The target was the divalent cation tolerance protein CutA from an unclassified Pseudonocardia, with the sequence: MTLWEVSTATPTESDARALARSAVQAGLAAGAQVEGPVGSVFVHQGEYGEGQEWRVSLMTSEARRVALQGHLVECHVWENPQVTWRELGASDGCADWVERVTRAD

The starting binder was a nanobody (VHH) of 116 residues: EVQLVESGGGLVQAGGSLRLFCAASGFTVSDSAMAWLRQAPGKRREWVALILDSGKKSYADSVKDRFTISRDNAKNTVSLQMNSLKPEDTAIYFCARYEDTDDDLWGQGTQVTVSS

Backbone model:
């Protein structure tokens, strides 16, 4: 049973909460955490930049990971957002919960 | 006091159209991320459409290209235009403000019934 954390970041807390809520209420994630503000440093179009962002971290199943990634890109305020993912180890109860609430019907 | 009131539901034949409205009071809809959700009998409430404060719109795959979310800032309303309706669109439809974490901004919803 493979679980995933899928992550992105947004320029405001409101945007982060909208992504978190829409993903969970679409059944694409079992839960989400919004963290922020966090400091952000980056290079964009050859230019160094700094700012503030809010991270969204979402827990999902293997079955829904690709759909969740697509949802985050589609609903993001930015045209080409950073969407990253990593595999999670989880307790049996957590894994069962995530699988149950993200099951496609 | 913040309130949302849904309206515009009804009975419609498959293939038909319907427009839902969400009247907001106590806040300005253009300052918030607003969503439509729906709940069919025996199912959990599911997200249908989102409009960000920037105006960017997004839709669940099941309704993409058939439904359009809009807002009217002068009337402080959000609407959902539903075209090419299918029996599986039958549900109670709710609008929501997504920015509050501890908010029960659910009205009674508005029933949409699509007959085959």
């Amino acid at each position: 049973m493979t679980l995933w954390e899928v992550s992105t970041a947004t320029p405001t807390e409101s945007d982060a909460r909208a992504l978190a809520r829409s993903a969970v209420q679409a059944g694409l994630a079992a839960g989400a955490q919004v963290e922020g503000p966090v400091g952000s440093v980056f290079v964009h179009q050859g230019e160094y930049g700094e700012g503030q962002e809010w991270r969204v971290s979402l827990m999902t199943s293997e079955a829904r990971r690709v759909a969740l990634q697509g949802h985050l890109v589609e609903c993001h305020v930015w045209e080409n957002p950073q969407v990253t993912w990593r595999e999670l180890g989880a307790s049996d109860g957590c894994a069962d919960w995530v699988e149950r609430v993200t099951r496609a019907d | 006091e913040v309130q949302l009131v849904e309206s515009g539901g009804g009975l419609v034949q498959a293939g038909g159209s319907l427009r839902l409205f969400c009247a907001a009071s106590g806040f300005t809809v253009s300052d918030s991320a607003m969503a439509w959700l729906r709940q069919a009998p025996g199912k959990r409430r599911e997200w249908v459409a989102l409009i960000l404060d920037s105006g960017k719109k997004s839709y669940a795959d099941s309704v993409k290209d058939r439904f359009t979310i809009s807002r009217d800032n002068a009337k402080n309303t959000v609407s959902l235009q539903m075209n090419s309706l299918k029996p599986e669109d039958t549900a109670i439809y709710f609008c929501a403000r997504y920015e509050d974490t501890d908010d029960d901004l659910w009205g009674q919803g508005t029933q949409v019934t699509v007959s085959s």

Numbering runs sequentially along each chain and follows no antibody scheme. All structures and binding outcomes were computed rather than measured.

The site on CutA comprised a helical face from Glu13 to Ala26, further helical residues at His71, Glu74 and Val101, and a loop from Cys75 to Glu79. In the starting model, the nanobody's CDR3 lay against the helical face, its CDR2 reached the loop, and its framework residue Trp47 rested against target Ser22, Gln25, Ala26, His71 and Cys75. Each round mutated the best design so far, termed the baseline.

## Round 1: Asp53Lys/Tyr98Thr

Asp53 in CDR2 sat near the like-charged target Asp15, while Tyr98 in CDR3 lay across target Ala18, Arg21, Ser22 and Gln25, hydrogen bonding with Arg21 and Gln25. With Asp53Lys/Tyr98Thr, predicted affinity worsened sharply. The variant could not be placed reliably on the target. Loss of the aromatic ring may have been responsible, but the two mutations were not separated.

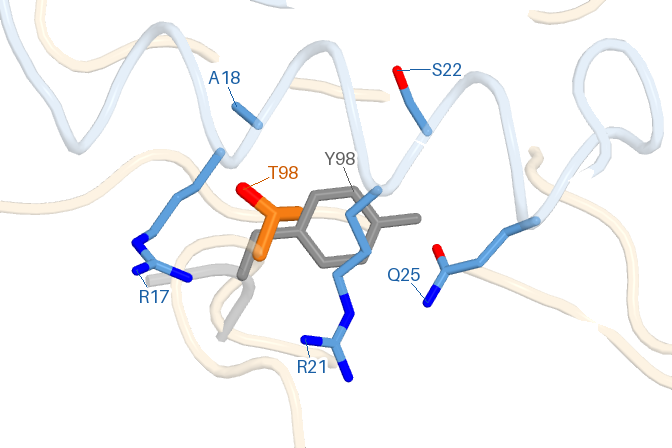
Tyr98Thr, with the old side chain in gray, the new one in orange, and target Arg17, Ala18, Arg21, Ser22 and Gln25 in blue. The close-ups each come from a single predicted structure, whose polar contacts are dashed; the text counts only contacts that most of the models share.

## Round 2: Leu52Phe

Leu52 in CDR2 touched target Val77. Predicted binding fell steeply with Leu52Phe, and no dependable complex emerged. The rigid ring may have been hard to accommodate without a polar interaction to compensate.

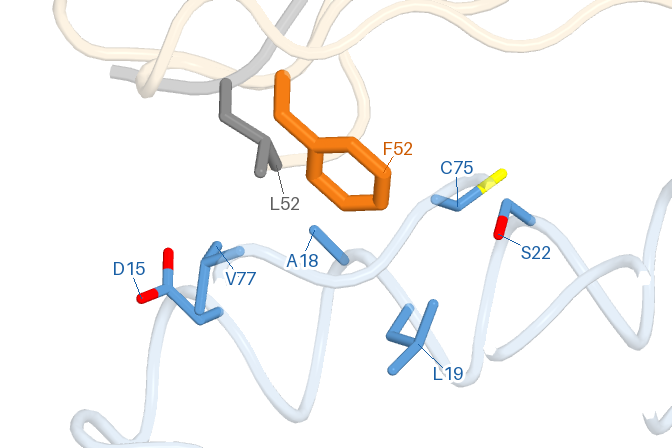
Leu52Phe with target Asp15, Ala18, Leu19, Ser22, Cys75 and Val77.

## Round 3: Tyr98Trp

Tyr98Trp enlarged the CDR3 ring that lay along the target helix and hydrogen bonded to its Gln25. The variant showed much poorer predicted binding and had no well-defined placement. Tryptophan is bulkier and lacks the hydroxyl, so aromatic character alone was apparently insufficient.

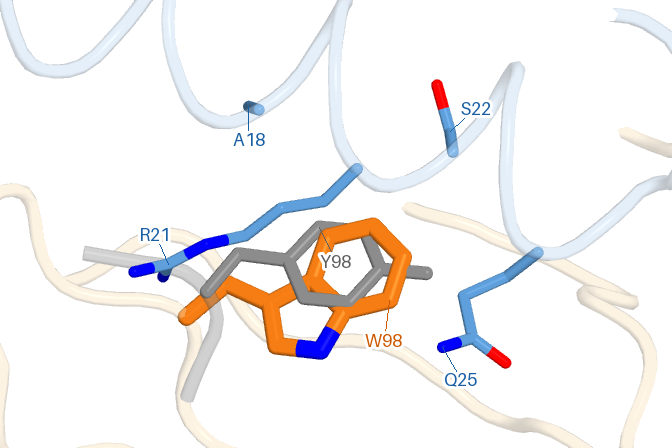
Tyr98Trp beside target Ala18, Arg21, Ser22 and Gln25.

## Round 4: Ser58Gly

Ser58 in CDR2 hydrogen bonded to the backbone of target Glu74 and touched target Cys75. Against the baseline, still the starting design, Ser58Gly won on predicted affinity by a wide margin and was carried forward.

Gly58 only grazed those residues, but contacts appeared elsewhere. Binder Leu50 met target Cys75, the backbone of binder Tyr59 hydrogen bonded to target Glu74, and binder Asp104 reached target Arg21. Removing the side chain may have given CDR2 the room or flexibility to settle more favorably.

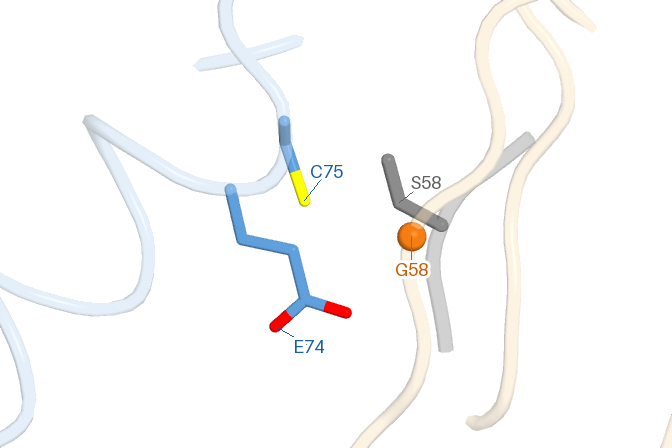
Ser58Gly next to target Glu74 and Cys75.

## Round 5: Leu52Tyr

Leu52Tyr placed a phenol at the CDR2 position where leucine had touched target Val77. Predicted binding surpassed that of the baseline, and the mutation was retained alongside Ser58Gly.

Tyr52 contacted target Asp15, Ala18, His76 and Val77 and hydrogen bonded to the backbone of target Cys75, although the recently gained contacts of binder Leu50 and Tyr59 disappeared. The ring thus bridged helix and loop, probably anchored by its hydroxyl. That would explain the contrast with phenylalanine, with the caveat that Leu52Phe was tried before Gly58 was present.

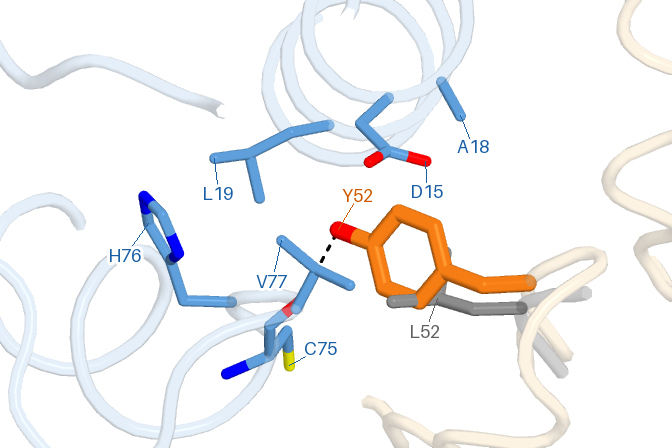
Leu52Tyr among target Asp15, Ala18, Leu19, Cys75, His76 and Val77.

## Round 6: Lys57Thr

Lys57 in CDR2 made only marginal contact with target Glu74. With Lys57Thr, predicted affinity was roughly maintained, and the baseline stood. Threonine was equally peripheral, suggesting that the lysine's charge had contributed little.

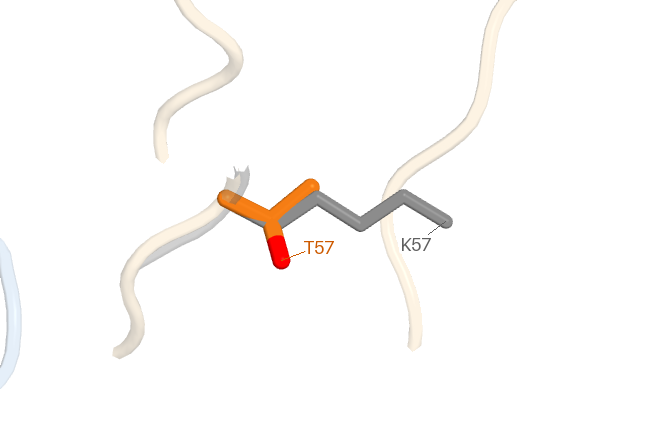
Lys57Thr, with no target residue near enough to be drawn.

## Round 7: Ser32Ala

Ser32 in CDR1 had no persistent contact with CutA. Predicted binding stayed about level with Ser32Ala, which was not kept. Alanine did not engage the target either, so the lost hydroxyl probably had no role at the interface.

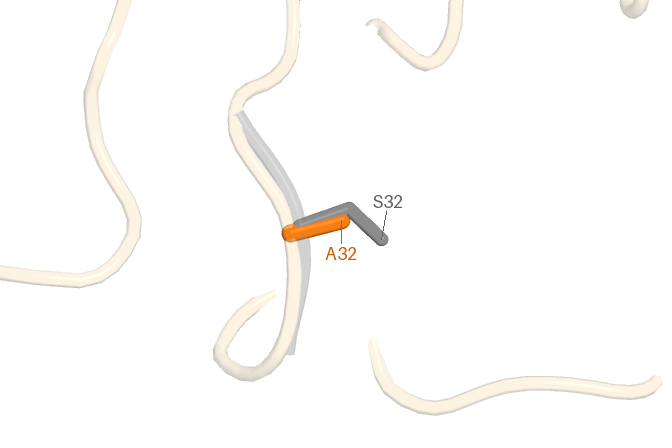
Ser32Ala, with no target residue within drawing range.

## Round 8: Tyr52Arg

Tyr52Arg replaced the CDR2 ring that spanned target Asp15, Ala18, His76 and Val77. The variant showed far poorer predicted binding, and its position on CutA was uncertain. Although arginine could in principle pair with target Asp15, its flexible, charged chain presumably could not reproduce the fit of the phenol.

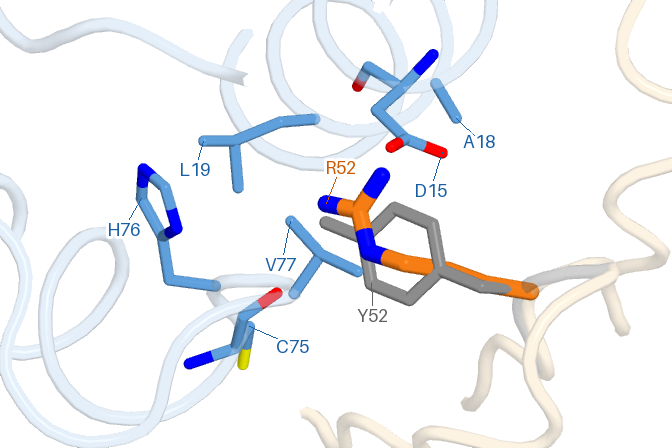
Tyr52Arg laid onto the earlier design's pose, with target Asp15, Ala18, Leu19 and Cys75 to Val77.

## Round 9: Asp100Glu

In this baseline, Asp100 in CDR3 hydrogen bonded through its backbone to target Arg17. The Asp100Glu variant essentially tied with the baseline on predicted affinity and was set aside. Glu100 kept that bond and touched target Ser14, but also approached the like-charged target Glu13. Added contact and repulsion may have cancelled out.

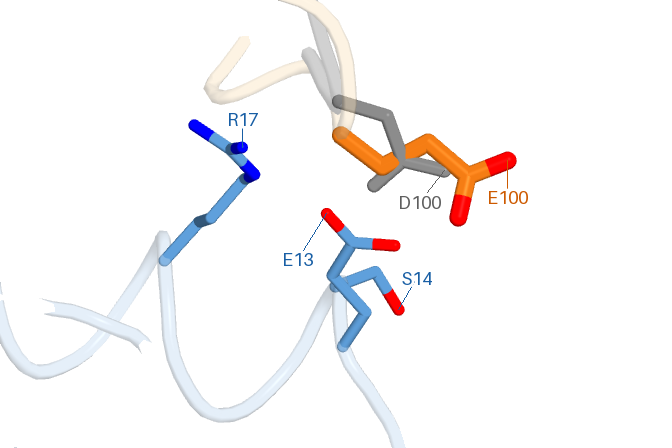
Asp100Glu near target Glu13, Ser14 and Arg17.

## Round 10: Thr101Gln

Thr101 in CDR3 used its backbone to hydrogen bond to target Arg21. Predicted binding by the Thr101Gln variant resembled that of the baseline, which remained in place. Glutamine preserved the bond, as might be expected for an interaction that did not involve the binder's side chain.

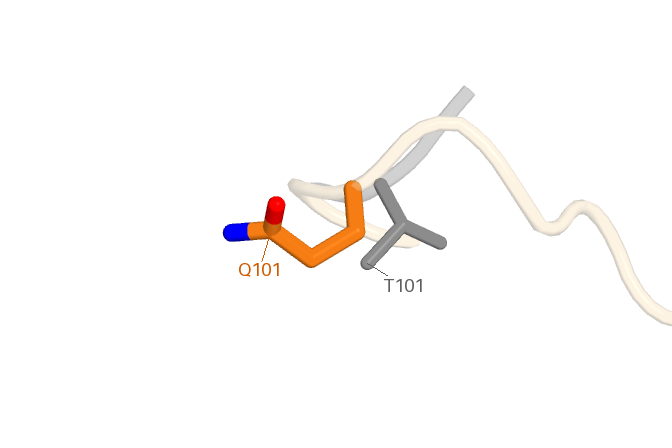
Thr101Gln, with no target residue close enough to appear.

## Round 11: Tyr52Gly/Asp100Glu

Binder Tyr52 bridged the target's helix and loop, and the backbone of binder Asp100 bonded to target Arg17. With Tyr52Gly/Asp100Glu, predicted affinity worsened greatly, and no reliable complex was obtained. Since Asp100Glu alone had been neutral, loss of the tyrosine was the likelier cause.

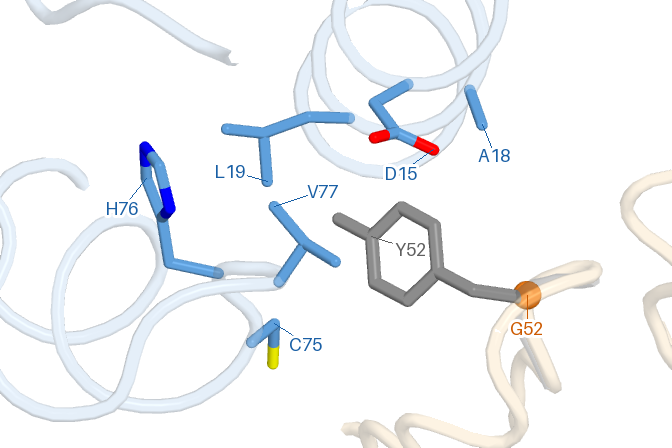
Tyr52Gly laid onto the earlier design's pose, with target Asp15, Ala18, Leu19 and Cys75 to Val77.

## Round 12: Tyr52Gly

Tyr52Gly alone removed the CDR2 ring and its hydrogen bond to the backbone of target Cys75. Predicted binding dropped heavily, with no settled orientation on CutA. This mutation was therefore sufficient for a loss like that of the preceding round, probably because it left the space between helix and loop empty.

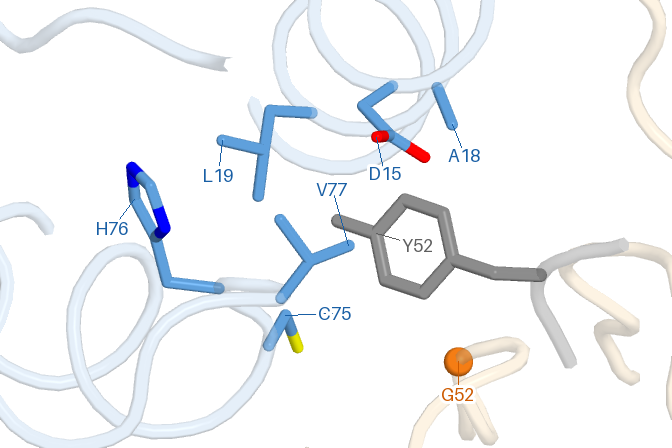
Tyr52Gly with target Asp15, Ala18, Leu19 and Cys75 to Val77.

## Round 13: Tyr52Ser

Tyr52Ser kept a hydroxyl but removed the ring that lay against target Asp15, Ala18, His76 and Val77. The variant showed much weaker predicted binding and could not be positioned with confidence. Serine was presumably too short either to cover that surface or to reach the backbone of target Cys75.

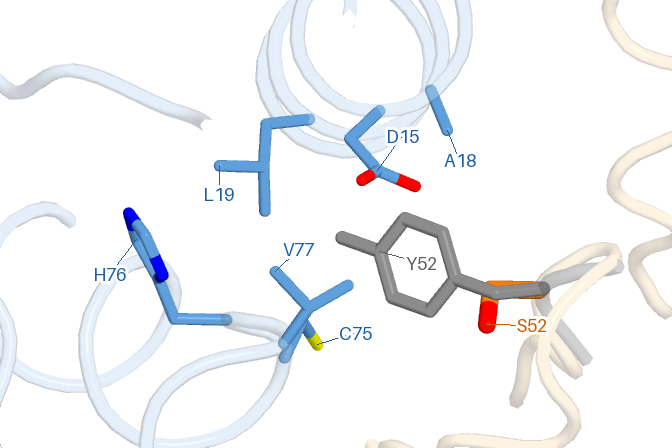
Tyr52Ser beside target Asp15, Ala18, Leu19 and Cys75 to Val77.

## Round 14: Lys56Glu

Lys56 in CDR2 engaged the target loop, hydrogen bonding to the His76 backbone, touching Val77 and forming a salt bridge with Glu79. Against the baseline, Lys56Glu lost heavily on predicted affinity and gave no trustworthy arrangement of the chains. A carboxylate cannot donate a hydrogen bond to a backbone carbonyl and would probably be repelled by target Glu79.

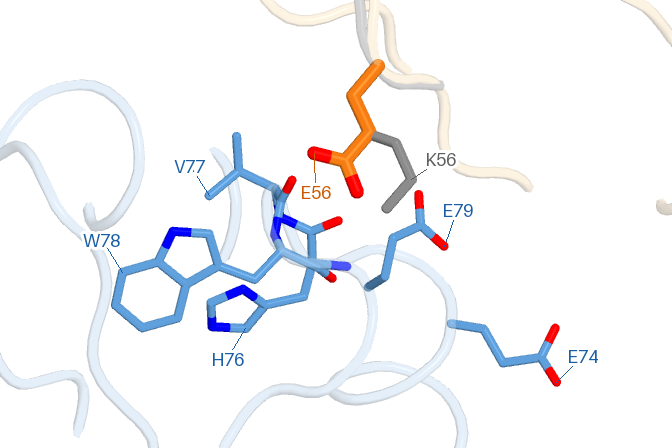
Lys56Glu laid onto the earlier design's pose, with target Glu74, His76, Val77, Trp78 and Glu79.

## Round 15: Glu99Asp/Asp104Ile

In CDR3, the backbone of Glu99 hydrogen bonded to target Arg21, whereas Asp104 by now had no lasting target contact. Predicted binding by the Glu99Asp/Asp104Ile variant exceeded that of the baseline, and both mutations were carried forward.

Asp99 touched target Ser14, and Ile104 lay against target Arg21. Binder Tyr98 gained hydrogen bonds with that arginine and binder Thr101 reached target Glu13, while binder Tyr52 lost contact with target Ala18. Isoleucine may have suited the aliphatic stem of the arginine, and the shorter aspartate may have let CDR3 reseat, but neither mutation was tested alone.

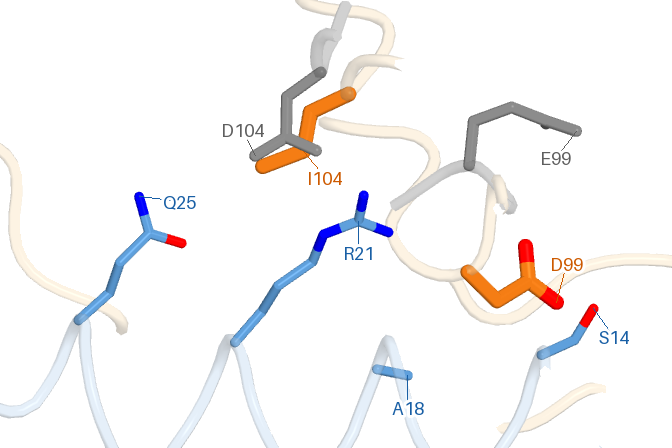
Glu99Asp/Asp104Ile with target Ser14, Ala18, Arg21 and Gln25.

## Round 16: Tyr98Asn

Binder Tyr98 covered target Ala18, Arg21, Ser22 and Gln25 and hydrogen bonded with Arg21 and Gln25. With Tyr98Asn, predicted affinity worsened, and the mutation was dropped. Asn98 still touched target Ala18 and bonded to target Arg21, but no longer reached the other helix residues. Nearby contacts shifted, bringing binder Asp100 close to the like-charged target Glu13. The small amide seemed to replace some of tyrosine's polar role but little of its packing.

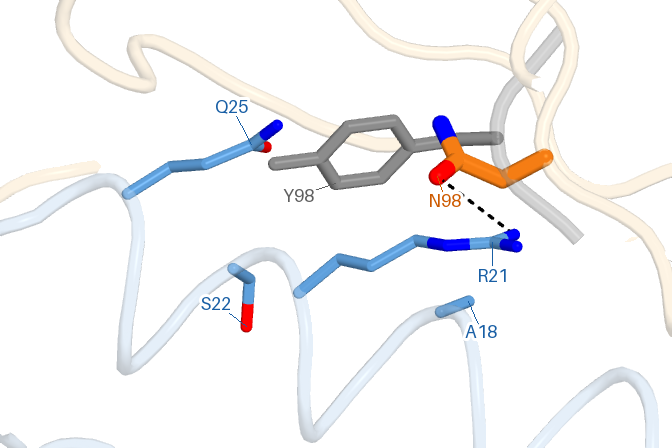
Tyr98Asn beside target Ala18, Arg21, Ser22 and Gln25.

## Round 17: Tyr52Pro

Binder Tyr52 now contacted target Asp15, His76 and Val77 and bonded to the backbone of target Cys75. Predicted binding went down sharply with Tyr52Pro, and the baseline was retained. Pro52 made no sustained target contact. Elsewhere, binder Tyr98 lost its bond to the backbone of target Arg21, and binder Lys56 gained one to that of target Val73. Besides removing the bridging ring, proline may have distorted CDR2.

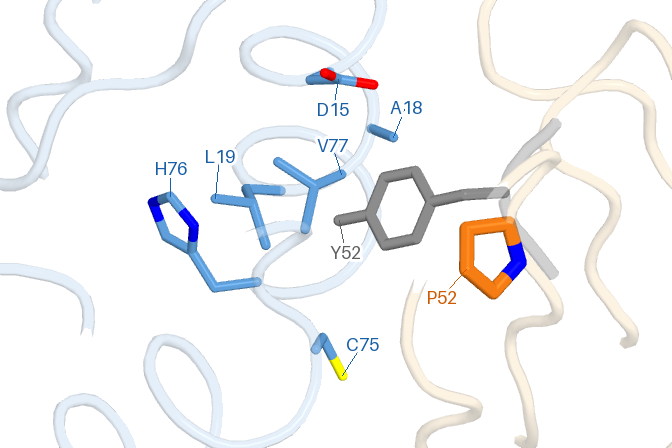
Tyr52Pro with target Asp15, Ala18, Leu19 and Cys75 to Val77.

## The final design and the preferences of the site

The best design arose in round 15 and carried Leu52Tyr/Ser58Gly/Glu99Asp/Asp104Ile. It was predicted to bind far better than the starting nanobody, and its interface was modelled with confidence.

Its sequence was: EVQLVESGGGLVQAGGSLRLFCAASGFTVSDSAMAWLRQAPGKRREWVALIYDSGKKGYADSVKDRFTISRDNAKNTVSLQMNSLKPEDTAIYFCARYDDTDDILWGQGTQVTVSS

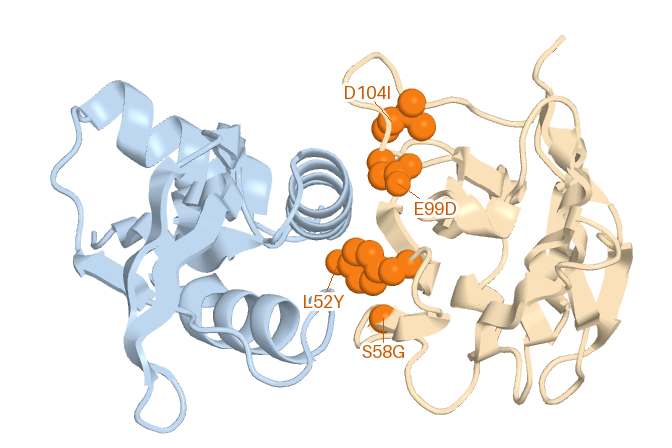
The final complex, with the target in pale blue, the binder in pale orange and the side chains that differ from the start as orange spheres.

The predictions favored an interface built on tyrosines at binder positions 52 and 98, the first joining the target's helix and loop and the second lying along the helix from Ala18 to Gln25. Each appeared to need both ring and hydroxyl. They also favored a positively charged hydrogen bond donor at 56, facing the target loop, glycine over serine at 58, and Asp99 together with Ile104. Much of the hydrogen bonding from CDR3 to target Arg17 and Arg21 came from the binder's backbone, which may explain the tolerance at 100 and 101. The mutations at 32 and 57 likewise made little difference.

The framework completed the modelled interface, with binder Leu37 and Trp47 against target Gln25, binder Arg44 bonded to the backbone of target Val101, and binder Lys64 paired with target Glu74, although none of these positions was varied. Binder Asp53 and Asp61 remained near the like-charged target Asp15 and Glu74, respectively, at a cost that was never isolated. The predictions argued against reversing the charge at binder position 56, exchanging Tyr98 for a larger ring or a small polar residue, and placing a small residue, proline, arginine or probably phenylalanine at 52.